Substitutions in a minibinder against an S4 domain protein

The target was an RNA-binding S4 domain-containing protein from Alphaproteobacteria, or possibly one domain of it. The site was mostly helix and loop, with many arginines and lysines alongside nonpolar side chains. All structures and binding outcomes here were computed, not measured.

Target sequence: MSEEADRARLDVWLWRARFFKTRSLATEFVSRKGVRLARGGLAVRKIDKPGYTIAPGDVLAFAIAGHPFHVEILALGVRRGPASEAVLLYNTAISRDEVDLSGQRGHIGAEKLLRSHR

Starting binder, a helical design of 86 residues: DNMESLNRAVKNFENEKKEEPEEYKEEMKDFEKYAKKIYKELKKKGLVKKDFKKMSLKEKLALDFYIMYGLDEKEFKKFLKEVEKQ

Each step was made on the best design so far, called the parent sequence.

Step 1 compared Ala9Ile + Tyr69Phe with the starting binder; the computed outcome was positive for binding. In binder helix 1, Ile9 kept alanine's backbone hydrogen bond to target Ser24 and added packing against Leu25 and Glu28. In helix 3, Phe69 kept tyrosine's contacts with target Phe29, Arg32 and Lys33 and also reached Glu28. Extra nonpolar contact may have helped, but the pose shifted and neither substitution was tested alone. Both were carried forward.

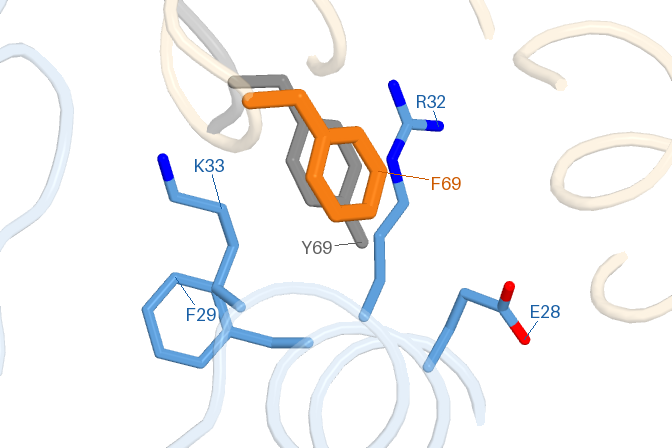
Tyr69Phe, with the old side chain gray, the new one orange, and target Glu28, Phe29, Arg32 and Lys33 blue. Here and below, any dashes link polar atoms that lie close in one sampled model; the text goes by what most predictions agree on, which may be fewer bonds.

Step 2 made Met68Glu + Gly70Tyr, which relative to the parent sequence was predicted to bind far worse. Met68 in helix 3 had rested against target Phe20, Leu25 and Phe29, while loop residue Gly70 only grazed target His117. The variant could not be placed reliably. Burying a carboxylate among nonpolar groups is a plausible cause, although replacing a flexible glycine may also have mattered. The pair was dropped.

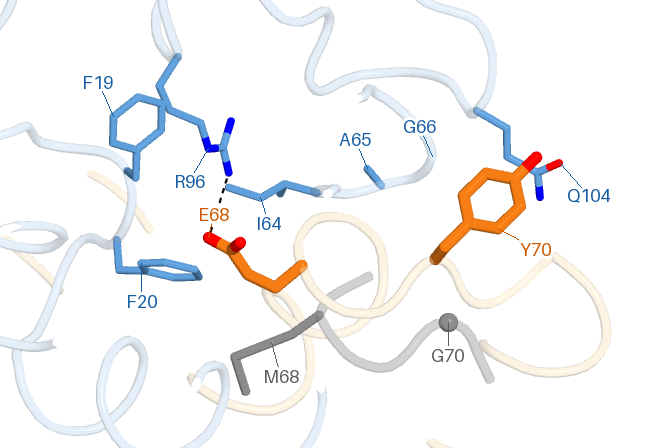
Met68Glu + Gly70Tyr, with target residues including Phe19, Phe20, Ile64 and Ala65.

In step 3, with Tyr34Glu in place, predicted binding was stronger than for the parent sequence. Both side chains, in helix 2, lay against target Lys21. Nearby, binder Ile38 gained contacts with target Lys21 and Ala110, and binder Lys37 with target Glu111, though Ile9 lost its hydrogen bond to target Ser24. An acid probably suited this basic part of the target better than an aromatic ring. Glu34 was kept.

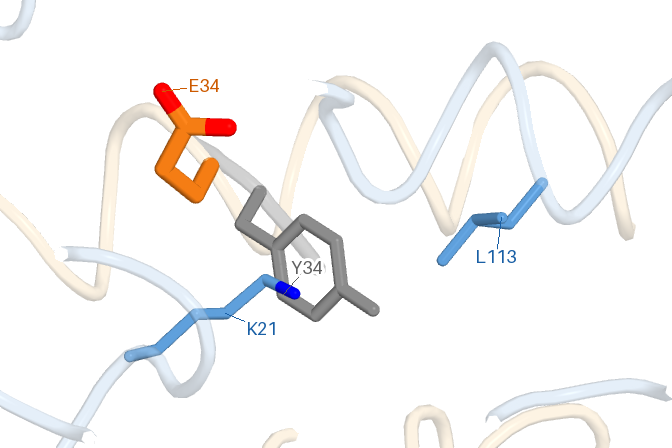
Tyr34Glu beside target Lys21 and Leu113.

In step 4, predicted affinity for Ser5Phe + Phe69Met was severely compromised. Ser5 in helix 1 had hydrogen-bonded to target Glu28 and Arg32, and binder Phe69 had touched both, along with target Phe29 and Lys33. No dependable binding arrangement emerged. Losing the small hydroxyl side chain, the flat ring or both could have been responsible. Neither substitution was retained.

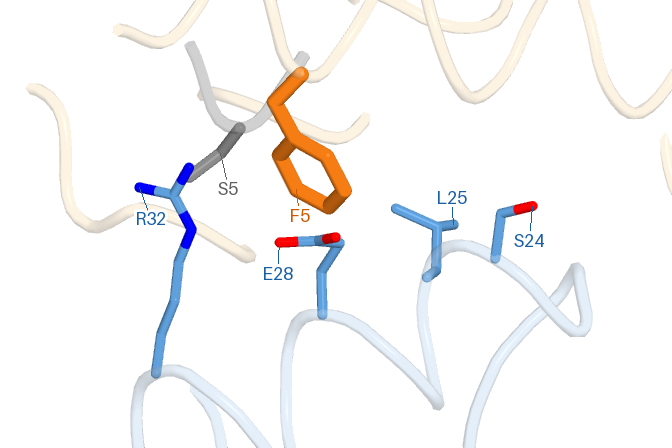
Ser5Phe with target Ser24, Leu25, Glu28 and Arg32.

Step 5 compared Glu27Asp with the parent sequence; the computed outcome was strongly negative for binding. Glu27 in helix 2 had packed against target Trp15 and Thr22 and held Arg23 by both a salt bridge and a hydrogen bond to its backbone. Asp27 merely brushed Trp15, and binder Glu16 and Glu20 also lost their salt bridges to target Arg23. The charge was unchanged, so one methylene of reach appeared decisive. Glu27 stayed.

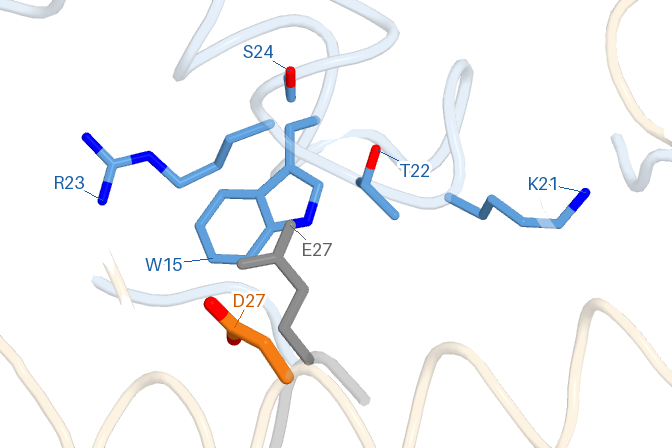
Glu27Asp with target Trp15, Lys21, Thr22, Arg23 and Ser24.

Step 6 made Ser5Glu + Ala35Asp, which was expected to bind much worse than the parent sequence. Binder Ser5 had bonded to target Glu28 and Arg32, whereas Ala35 in helix 2 had scarcely met target Lys21. The modelled complex was too uncertain to show new contacts. Glu5 may have repelled target Glu28, or aspartate may have destabilized helix 2. Both were discarded.

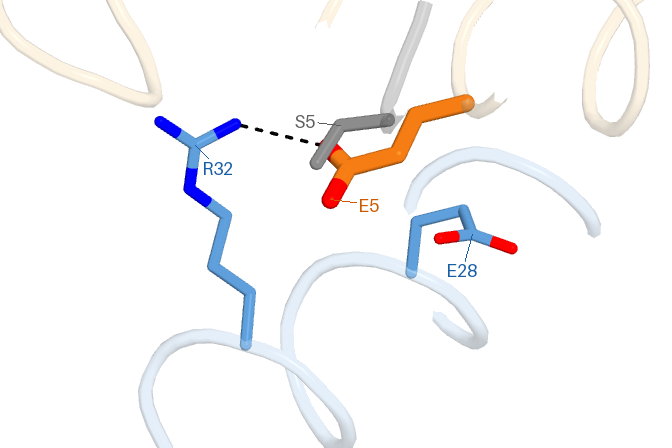
Ser5Glu beside target Glu28 and Arg32.

In step 7, with Phe13Asp in place, modelled binding was far stronger than for the parent sequence. Phe13 in helix 1 had leaned on target Thr22; Asp13 instead hydrogen-bonded to target Ser24. Binder Glu27 gained packing against target Arg23, although binder Asp30 lost salt bridges to target Arg18 and Arg80. A small, charged acceptor seemed to fit this polar stretch better than a bulky ring. Asp13 was carried forward.

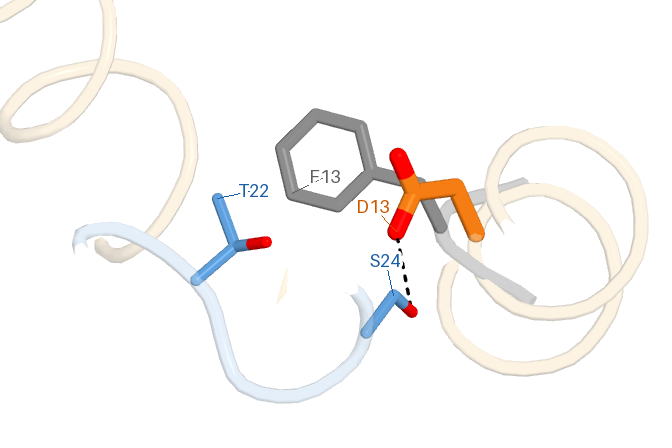
Phe13Asp beside target Thr22 and Ser24.

In step 8, predicted affinity for Glu20Pro was greatly reduced. Glu20, in the loop after helix 1, had formed a salt bridge with target Arg23, and the variant had no trustworthy placement. Proline removes the charge and restricts the backbone, and either effect could have disturbed the acidic cluster around that arginine. Glu20 remained.

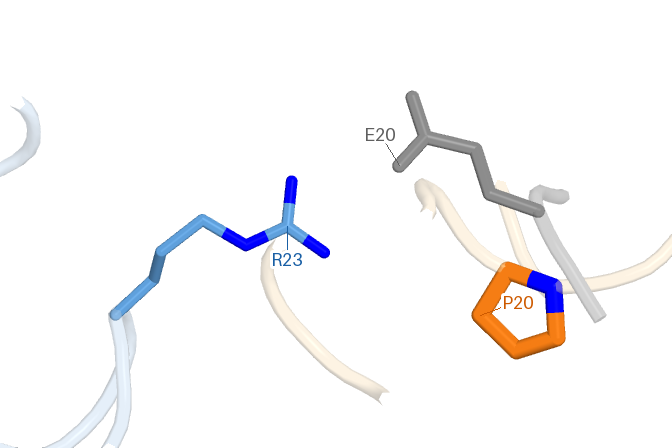
Glu20Pro laid onto the earlier design's pose, with target Arg23.

Step 9 compared Asn12Tyr + Met68Glu with the parent sequence; the computed outcome was strongly negative for binding. Tyr12 in helix 1 kept asparagine's contact with target Ser24 and added Thr27 and Glu28. Binder Glu68 still touched target Phe20 and formed a salt bridge with Lys21, but gave up Leu25 and Phe29. The ion pair may not have repaid the lost nonpolar packing, though a cost from Tyr12 could not be excluded. The pair was dropped.

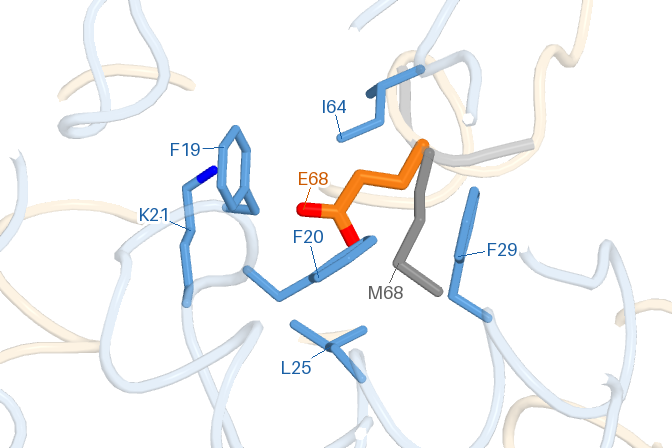
Met68Glu with target residues including Phe20, Lys21, Leu25 and Phe29.

Step 10 made Ile38Gln, which was predicted to bind about as well as the parent sequence. Ile38 in helix 2 had packed against target Lys21, Ala110 and Leu114. Gln38 hydrogen-bonded to Lys21 instead, and binder Glu41 lost contact with target Leu114 and Arg115. The polar gain may have roughly offset these losses. Ile38 stayed.

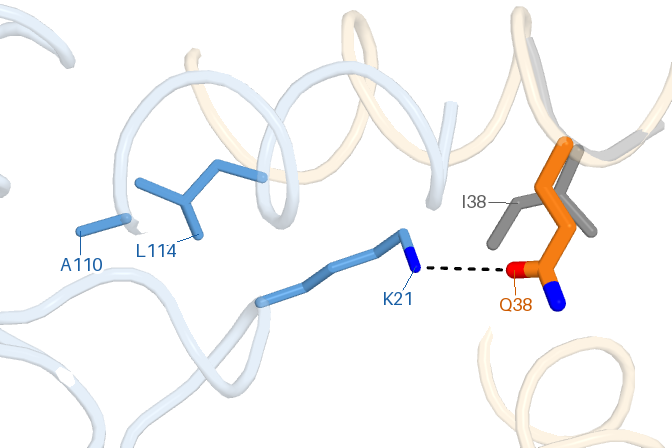
Ile38Gln with target Lys21, Ala110 and Leu114.

In step 11, with Glu73Asp in place, expected binding was about the same as for the parent sequence. Neither side chain at this helix 4 position made a persistent target contact, which probably explains why shortening this acid mattered so much less than shortening binder Glu27. The substitution was not adopted.

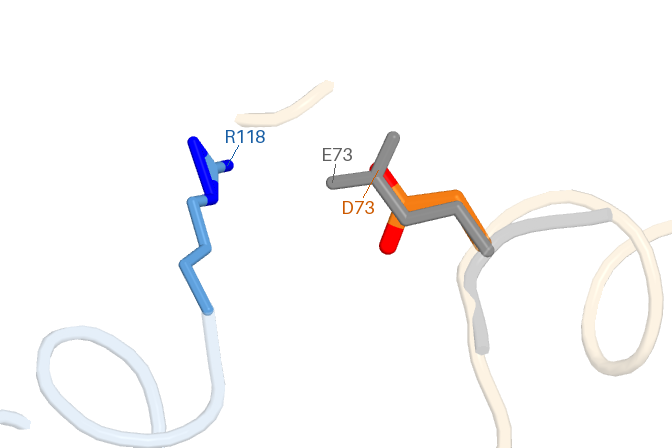
Glu73Asp with target Arg118.

In step 12, predicted affinity for Met68Trp was severely compromised. Binder Trp68 kept methionine's contacts with target Phe20 and Leu25 but traded Phe29 for Ile64. A few contacts formed elsewhere, while binder Leu61 lost packing against target Leu25, as did Glu27 against target Arg23. Hydrophobicity alone seemed insufficient, and the rigid indole probably fitted less well than a slender, flexible chain. Met68 was retained.

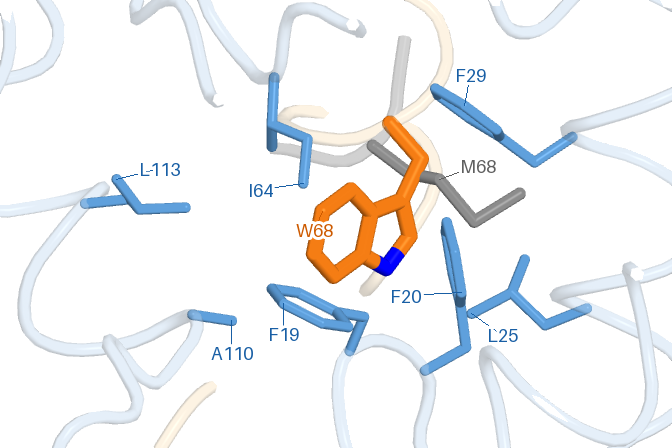
Met68Trp with target residues including Phe20, Leu25, Phe29 and Ile64.

Step 13 compared Ser5Gln + Glu34Tyr with the parent sequence; the computed outcome was strongly negative for binding. By now binder Glu34 formed salt bridges with target Arg18 and Arg80, and Ser5 still bonded to target Glu28 and Arg32. The variant gave no reliable complex. Restoring tyrosine reversed step 3, but earlier designs had docked with Tyr34, so the longer Gln5 or the changed background may have contributed. Neither substitution was kept.

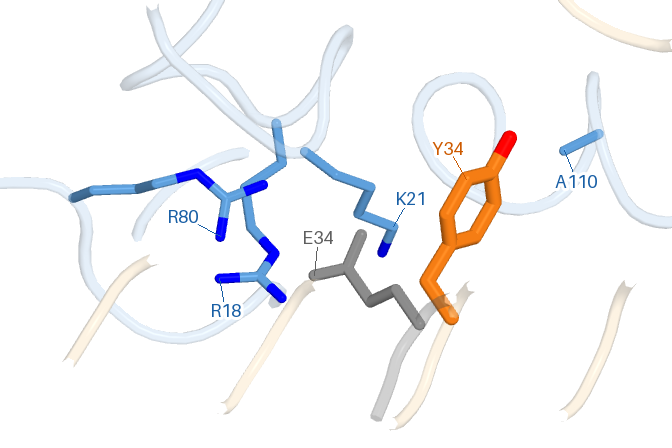
Glu34Tyr with target Arg18, Lys21, Arg80 and Ala110.

Step 14 made Lys45Asp, which was predicted to bind much like the parent sequence. Lys45 in helix 2 had only skimmed target Leu114 and His117, and Asp45 hardly reached target Gly109. Some packing along that helix was lost, but the position seemed too peripheral for its charge to matter. Lys45 stayed.

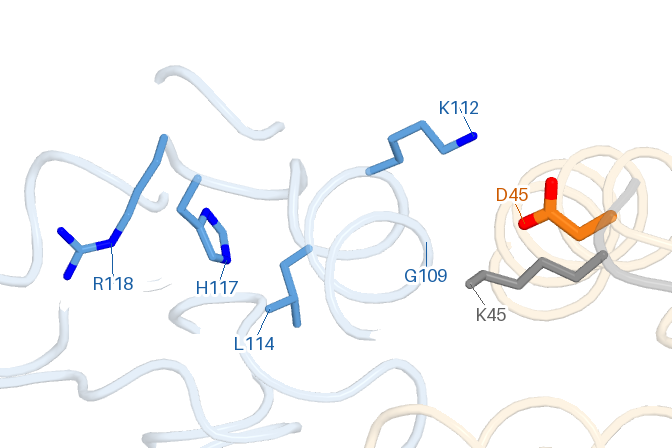
Lys45Asp with target residues including Gly109, Leu114 and His117.

In step 15, with Glu34Arg + Glu41Lys in place, modelled binding was far weaker than for the parent sequence. In helix 2, Glu34 had paired with target Arg18 and Arg80, and Glu41 with target Arg115. The variant's position on the target was unresolved. Turning attraction into repulsion was the likely cause, although the two reversals could not be separated. Both were discarded.

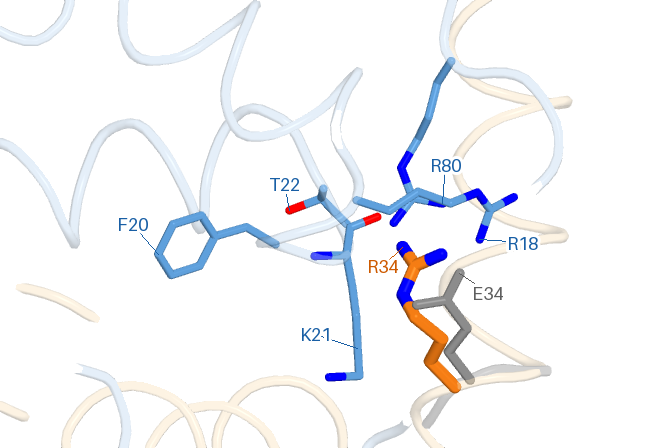
Glu34Arg laid onto the earlier design's pose, with target residues including Arg18, Lys21 and Arg80.

In step 16, predicted affinity for Leu71Asn was essentially unaltered. Leu71, in the loop after helix 3, had made a backbone hydrogen bond to target His117, whereas Asn71 only grazed target Ala65. Binder Ile9 and Ile38 lost some packing, and binder Glu23 gained a salt bridge to target Arg23, perhaps in compensation. Leu71 remained.

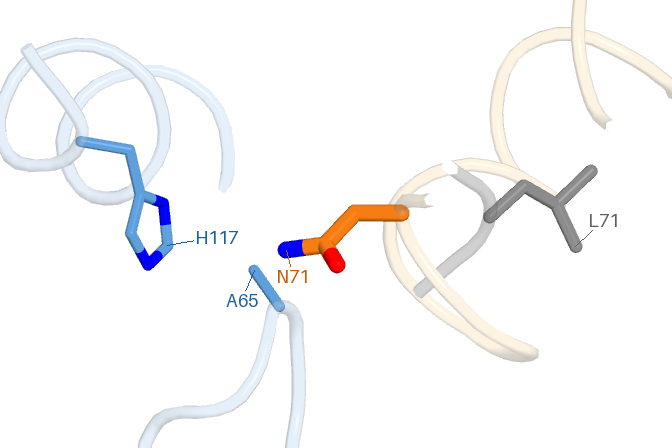
Leu71Asn with target Ala65 and His117.

The best design came from step 7 and carried Ala9Ile + Phe13Asp + Tyr34Glu + Tyr69Phe. It was predicted to bind far better than the start, with a confidently modelled interface.

Final sequence: DNMESLNRIVKNDENEKKEEPEEYKEEMKDFEKEAKKIYKELKKKGLVKKDFKKMSLKEKLALDFYIMFGLDEKEFKKFLKEVEKQ

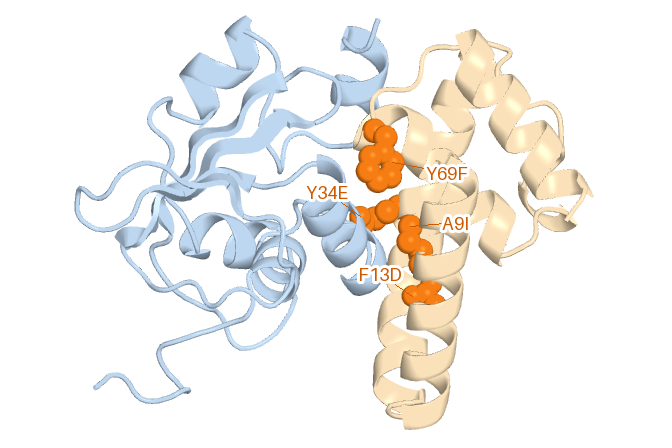
The whole final complex, with the target pale blue, the binder pale orange and the side chains that differ from the start as orange spheres.

Overall, the predictions favored an acidic binder face against the target's basic residues. Binder position 27 needed the full reach of glutamate to hold target Arg23, supported by binder Glu16 and Glu20. Acids also outperformed aromatic rings at binder position 13, where aspartate met target Ser24, and at 34, where glutamate met target Arg18 and Arg80.

At the target's nonpolar patch of Phe20, Leu25 and Phe29, the predictions favored a flexible methionine at binder position 68, with Ile9 and Phe69 nearby, the latter two supported only as a pair. A small hydrogen-bonding serine looked preferable at binder position 5, though it was never changed alone. Binder positions 38, 45, 71 and 73 tolerated the substitutions tried, without gain. The changes to avoid, by these predictions, were a shorter acid at 27, proline at 20, bulk and probably charge at 68, and positive charges at 34 and 41 together, facing the target's arginines.